Interviewer: The target is a bacterial DUF6036 domain-containing protein: MLLQKLDTVIELLTDLRAAGCISGFTLIGGLAVSTWSTPRATRDIDLLVLVDTDKLQQIVTAFCDAGLHAELRRGDYNDPVPYLIRADAVDILVATRAYEAEAIRQSINVAAVAGKTVPVASPEFLIVLKLKAGGPQDLLDVQELLASGLVNRELLAELTARYKVQLTT

The starting minibinder is: SEENMTPEERKKVRRLAKKILDILVKYDDEKAAKELDKLFKENGVDKKLLRKIKRYLNRNYVLGFIAVEFLDKM

Predicted structure:
């Protein structure tokens, strides 16, 4: 069941990208961290999508047509996420910041199921995203990524300087 | 790890990992469990080989740990 939802969502977003409806997408959050480091239990699928706001409803429609219960949620000034599409256990965050768009452009394709790949945010961009979020689990995820041995430290230093974040202990 | 496998065993582990994911994508949980039991019987998957398949899934697929969680509950 969960794997079927993940496969369906990845296929829908890939098709939307091929049709030019979205510019790109990438896996983020706990599944992306688990890709690069020690796996941790998660049932949440977090994705980042680059799309014009006038096309957000097309994403919702595509998900509903595929049998996923999807809704668009709008943030307010008390919510740091201005647009979110929620479909069951799947959260799709709309990229609005330069570092979010670049995380998508610099994503790494990883095997998801036999014969398919999914773009995953790089370890370095995951660290930037997590430092921007700054919650306790986010900071733990940063430590796991740093311990993985997969982080290009020179690139990370460039990105943290560019996007105004600092590693903390 | 793959370091502990012959080339033939490595091919079998990779092939079975792909089939496990295909079954889990295609079927609902109850049917998937039945299809996996059949796959394991047909391919002589004992406890040792299953452990190698789980390790391969975890290391090579984004969705691999979800598949391993399913296998652990069978």
């Amino acid at each position: 069941m969960l794997l079927q939802k993940l496969d369906t969502v990845i296929e829908l977003l890939t098709d939307l990208r091929a049709a030019g409806c979205i510019s790109g997408f990438t896996l983020i959050g706990g599944l992306a961290v688990s890709t690069w480091s020690t796996p941790r239990a998660t049932r949440d699928i977090d994705l980042l999508v680059l799309v014009d706001t006038d096309k957000l409803q097309q994403i919702v429609t595509a998900f509903c047509d595929a049998g996923l219960h999807a809704e668009l949620r709008r943030g307010d000034y008390n919510d740091p996420v201005p647009y979110l599409i929620r479909a069951d256990a799947v959260d799709i965050l709309v990229a609005t910041r330069a570092y979010e768009a670049e995380a998508i452009r610099q994503s790494i394709n990883v095997a998801a199921v036999a014969g398919k790949t999914v773009p995953v945010a790089s370890p370095e961009f995951l660290i930037v995203l997590k430092l921007k979020a700054g919650g306790p689990q986010d900071l733990l995820d940063v430590q796991e990524l740093l311990a993985s041995g997969l982080v290009n430290r020179e690139l990370l230093a460039e990105l943290t300087a560019r996007y105004k974040v600092q590693l903390t202990t | 790890s793959e370091e502990n496998m012959t080339p033939e065993e490595r091919k079998k582990v990779r092939r079975l990992a792909k089939k496990i994911l295909d079954i889990l994508v295609k079927y609902d949980d109850e049917k998937a469990a039945k299809e996996l039991d059949k796959l394991f019987k047909e391919n002589g998957v004992d406890k040792k080989l299953l452990r190698k398949i789980k390790r391969y899934l975890n290391r090579n697929y984004v969705l691999g740990f979800i598949a391993v969680e399913f296998l652990d509950k069978m």

Designer: Every structure and binding effect described here is computed, not measured.

Interviewer: What do the binder mutations K18V and D22W do together?

Designer: They lower predicted affinity. In helix 1, K18 has no lasting target contact and D22 only grazes target A114. The candidate trades two charges for hydrophobic groups and cannot be placed reliably, which those sparse contacts don't explain.

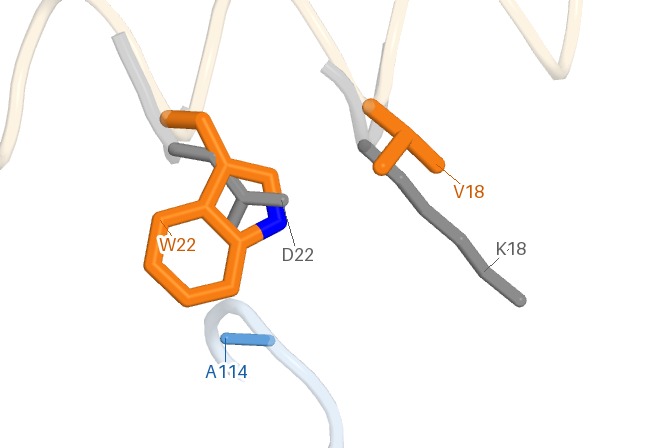
K18V and D22W near target A114, with old side chains gray, new ones orange and target residues blue. Only one of the repeated predictions is pictured each time, with dashes for its possible hydrogen bonds; the text goes by what most predictions agree on, which may be fewer bonds.

Interviewer: What about F65H, in helix 4?

Designer: The predicted effect is neutral, so the start remains the running best. Phenylalanine lies against target L31, P39 and T42, while histidine keeps only P39. A smaller, more polar ring seems tolerable here.

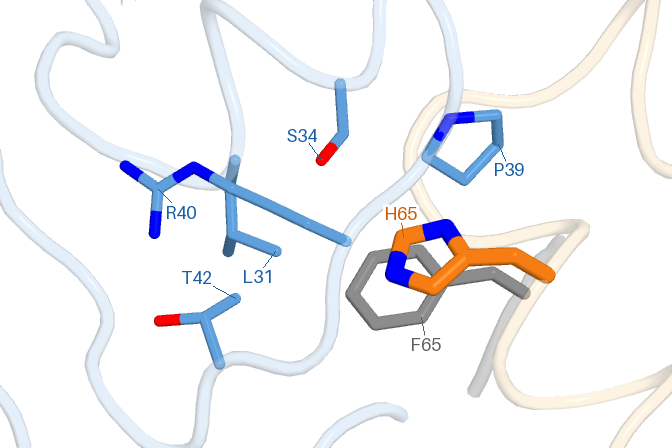
F65H with target L31, P39 and T42.

Interviewer: And L24I, in helix 1?

Designer: It is expected to hurt. Leucine rests on target L3, whereas isoleucine leaves the binding position uncertain. The two are the same size, so branching near the backbone may be the problem.

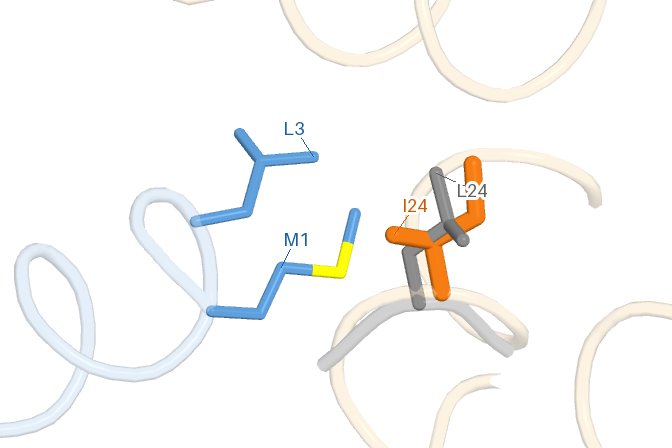
L24I beside target M1 and L3.

Interviewer: How does V62F fare?

Designer: Predicted affinity is lower. This helix 4 valine nestles against target strand residues V110 and V118, and its backbone hydrogen-bonds to that of target A111. Phenylalanine yields no dependable complex, perhaps because the ring is too bulky.

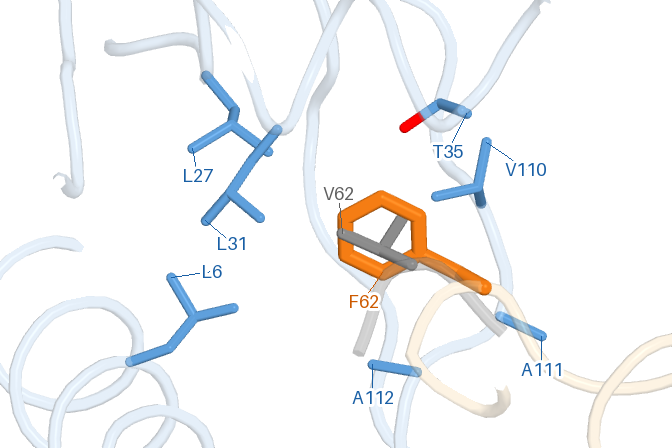
V62F among target L31, V110 and A111.

Interviewer: What happens with V25S, in helix 1?

Designer: The predicted effect is negative. Valine touches target D7 and V113 and has a backbone hydrogen bond with target Q4. The serine candidate has no clear placement, suggesting that nonpolar bulk matters here.

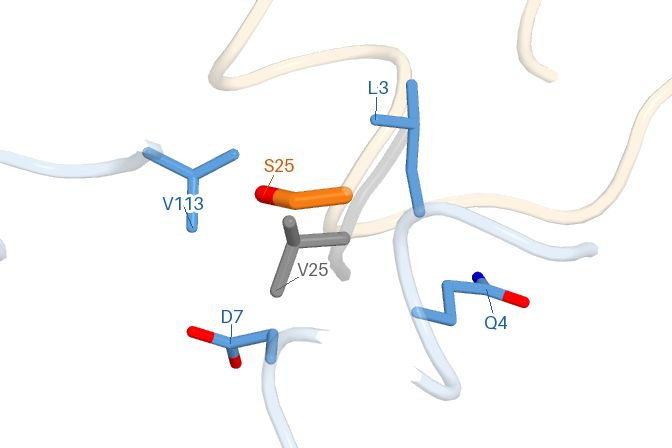
V25S with target L3, Q4, D7 and V113.

Interviewer: And D22P with L63R?

Designer: The pair is expected to hurt, and its contacts are uncertain. Proline may disrupt helix 1, while arginine puts a charge where L63, in helix 4, meets target L3 and L6. Either could be responsible.

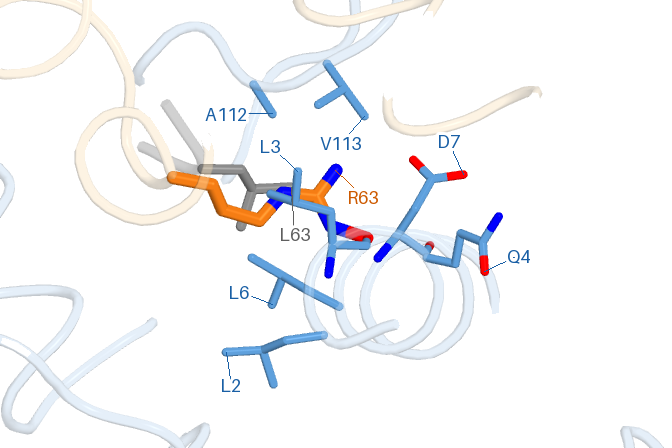
L63R near target L3, L6 and D7.

Interviewer: What about V62E with I66F?

Designer: Predicted affinity is lower, with no trustworthy binding arrangement. Glutamate brings charge toward hydrophobic target V110 and V118, and phenylalanine enlarges a helix 4 side chain resting on target L2 and L3. Their effects can't be separated.

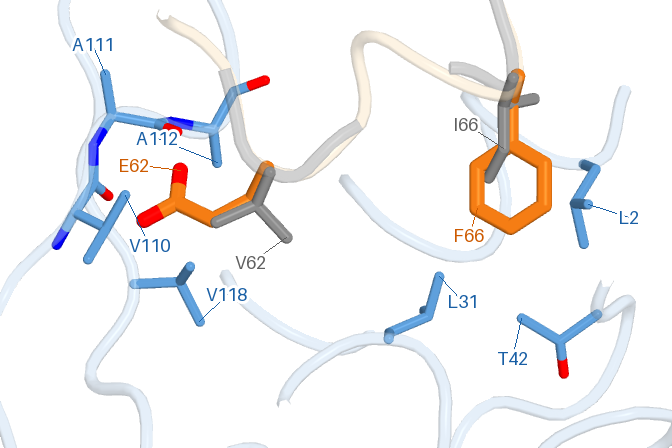
V62E and I66F laid onto the earlier design's pose, with target L2, L31, V110 and V118.

Interviewer: How about D29E with L63Y?

Designer: Predicted affinity is higher, and both enter the running best. In helix 2, the longer glutamate settles against target M1, which aspartate only brushes. Tyrosine keeps leucine's contacts with target L3 and L6, reaches A112 and V113, and hydrogen-bonds to D7. A ring with a polar tip plausibly suits this hydrophobic patch with its acidic edge, though neither mutation is isolated. Nearby, binder I66 gains target L31, while binder V62 loses target V118.

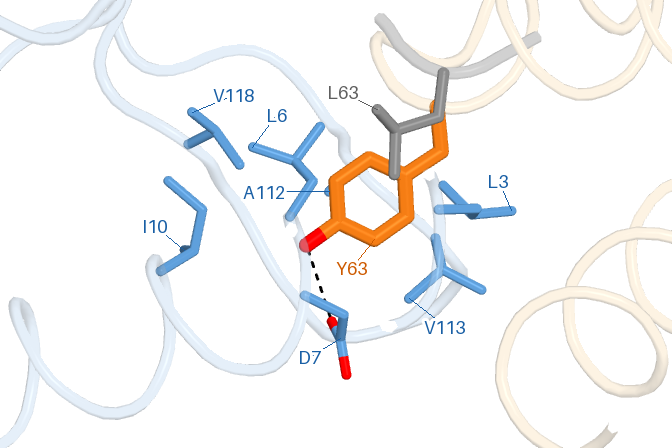
L63Y among target L3, L6, D7, A112 and V113.

Interviewer: What do L24F and D28V do from there?

Designer: They are expected to hurt badly, leaving no reliable complex. L24 sits against target M1 and L3, where a ring may not fit. Loop residue D28 only skims target M1 and Q4, but losing its charge could also matter.

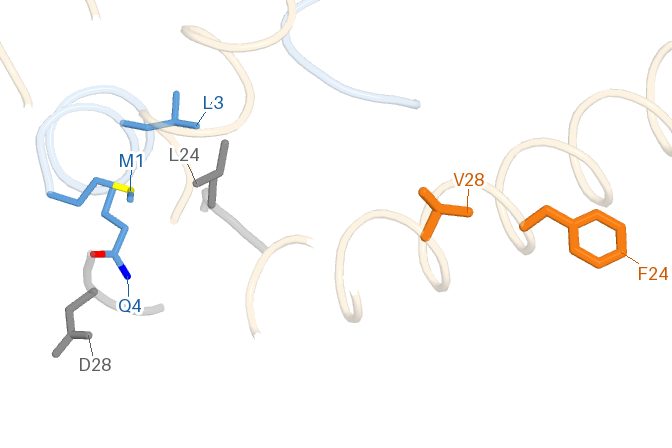
L24F and D28V laid onto the earlier design's pose, with target M1, L3 and Q4.

Interviewer: And Y63V?

Designer: Predicted affinity is essentially unchanged, so tyrosine stays. Valine holds target L3 and L6 but gives up the wider contacts, including the D7 hydrogen bond, while binder V62 regains target V118. Covering the two leucines may matter more than that bond.

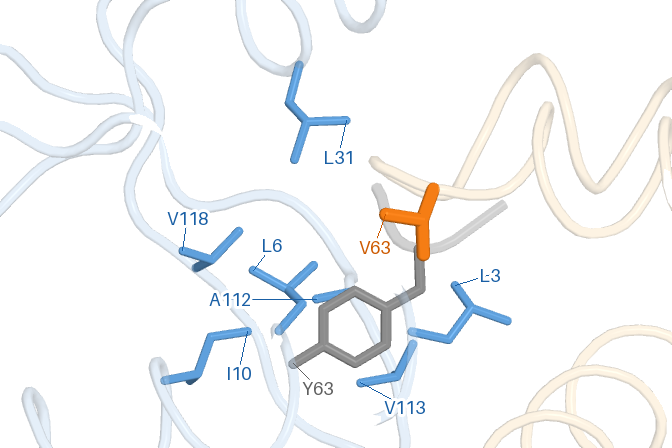
Y63V with target L3, L6, A112 and V113.

Interviewer: What does E69Q do, in helix 4?

Designer: Its predicted effect is strongly positive, and it joins the running best. Both residues touch target loop residue A41, but glutamine adds a hydrogen bond to the backbone of target T42. Its amide can donate a hydrogen bond, which charged glutamate cannot, and that may explain the gain. Binder Y61 and V62 also pick up target A114 and V118, respectively.

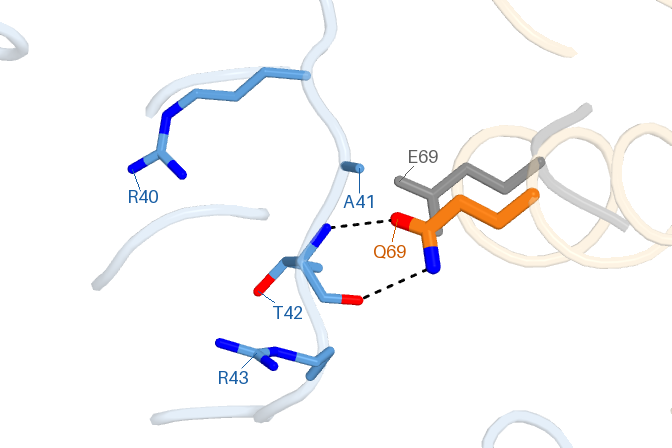
E69Q beside target A41, T42 and R43.

Interviewer: What about L21V with Y61F?

Designer: Predicted affinity is much lower. Position 21, in helix 1, still touches target V113. Loop residue Y61 spans target A111 through A114, but phenylalanine retains only A112. That hints at a role for the hydroxyl, although the shorter valine may contribute.

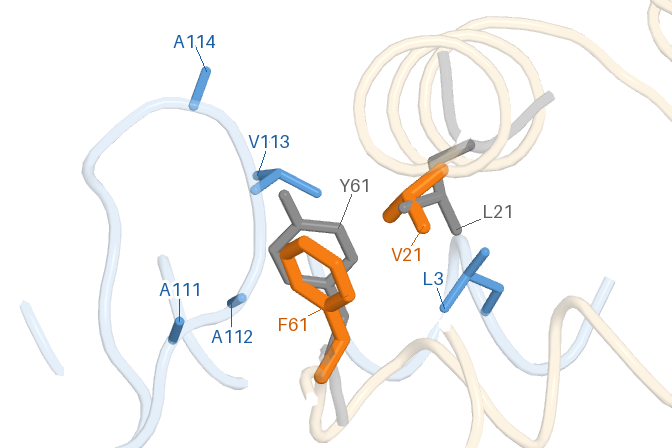
L21V and Y61F with target A111, A112, V113 and A114.

Interviewer: And Y63A with F65S?

Designer: The predicted effect is negative. Alanine keeps target L3 and a backbone hydrogen bond with A112, but loses L6, D7 and V113. Serine hardly reaches the target surface that phenylalanine covers: L31, S34, T35 and P39. Both smaller side chains probably leave gaps.

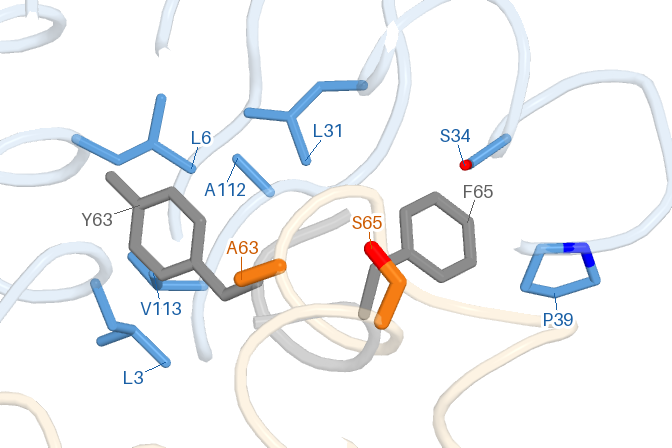
Y63A and F65S with target L3, L6, L31, S34 and P39.

Interviewer: How does L21M with E29L fare?

Designer: It is expected to hurt considerably. Methionine is more flexible than the leucine resting on target V113, and E29L removes a charge that now only grazes target M1. The candidate's placement is too uncertain for contacts to explain the loss.

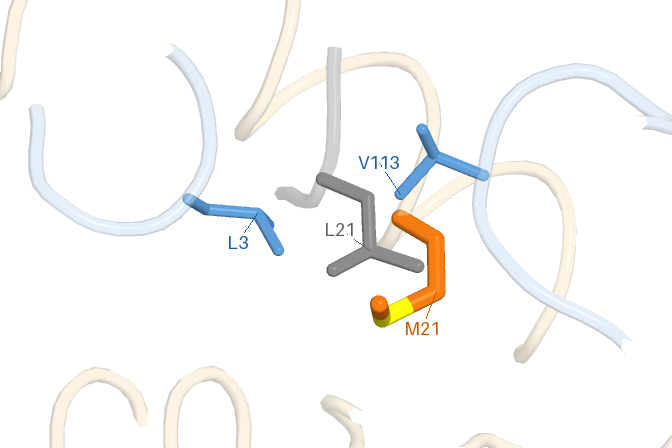
L21M near target L3 and V113.

Interviewer: What about V25L with F65H?

Designer: This pair is expected to help, and both are carried forward. Leucine preserves valine's contacts with target L3, D7 and Q4. Histidine loses target T35, keeps L31, S34 and P39, and uses its polar ring to hydrogen-bond with the S34 backbone. A backbone hydrogen bond with target Q4 also shifts from binder K26 to L24. F65H alone is neutral in the starting design, so the gain could reflect leucine, the combination or the changed surroundings.

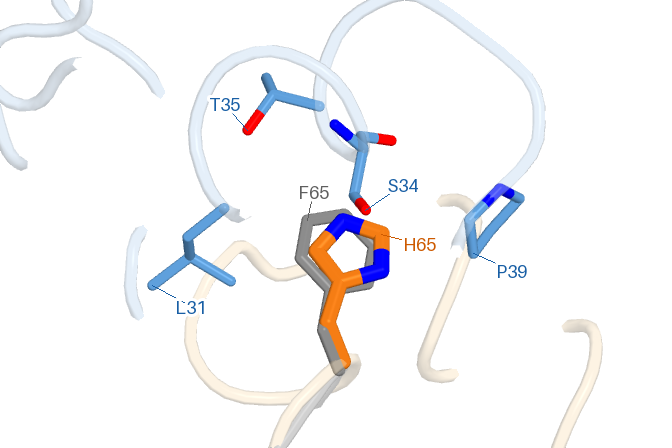
F65H with target L31, S34, T35 and P39.

Interviewer: And V62G?

Designer: Predicted affinity is far lower. Glycine keeps the backbone hydrogen bond with target A111 but loses valine's contacts with target L31, V110 and V118. The bond alone seems insufficient, and glycine may also loosen the helix.

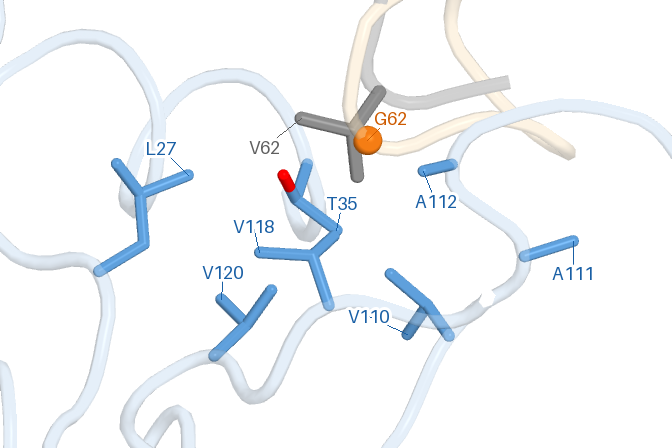
V62G near target V110, A111 and V118.

Interviewer: What happens with L24V and Y63A?

Designer: The predicted effect is strongly negative. Valine keeps target M1 and Q4 and adds L3, while alanine again loses target L6, D7 and V113. Binder K18 and L21 also lose target A114 and V113, respectively. Lost packing at 63 is a plausible cause, but valine branches near the backbone like isoleucine and may share the blame.

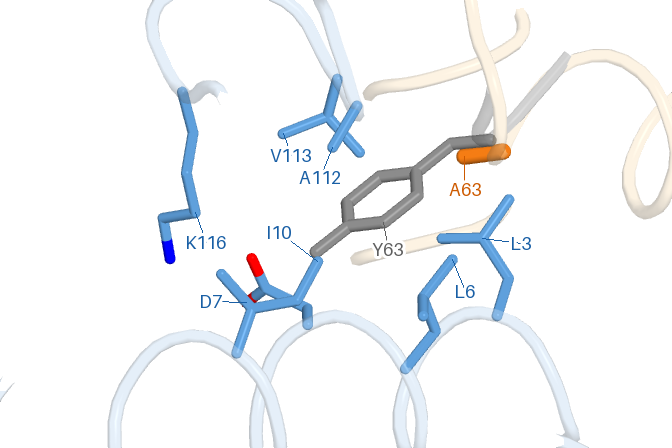
Y63A among target L3, L6, D7, A112 and V113.

Interviewer: Which design is best overall?

Designer: The one carrying V25L, D29E, L63Y, F65H and E69Q, with a confidently modelled interface and much higher predicted affinity than the start: SEENMTPEERKKVRRLAKKILDILLKYDEEKAAKELDKLFKENGVDKKLLRKIKRYLNRNYVYGHIAVQFLDKM

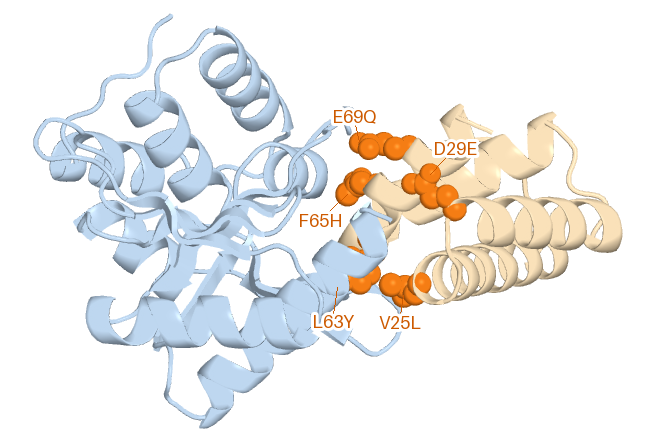
The whole final complex, with the target pale blue, the binder pale orange and side chains that differ from the start as orange spheres.

Interviewer: What does this target want from a binder?

Designer: The predictions favor a hydrophobic center on helix 4, with polar groups reaching the target's backbone nearby. Binder position 62 favors valine against target V110 and V118. Position 63 needs enough side chain to cover target L3 and L6, with tyrosine and valine about equal, and I66 packs alongside. Position 65 accepts phenylalanine or histidine near target P39, and glutamine at 69, bonding to target T42, gives the clearest single gain.

Around that center, the predictions favor leucine at 24 and a nonpolar residue at 25, by the target's first helix. Paired mutations tentatively support keeping binder L21 and Y61 against target V113. Avoid glycine or phenylalanine at 62, isoleucine at 24, serine at 25 and, less certainly, alanine at 63 or charges at 62 and 63.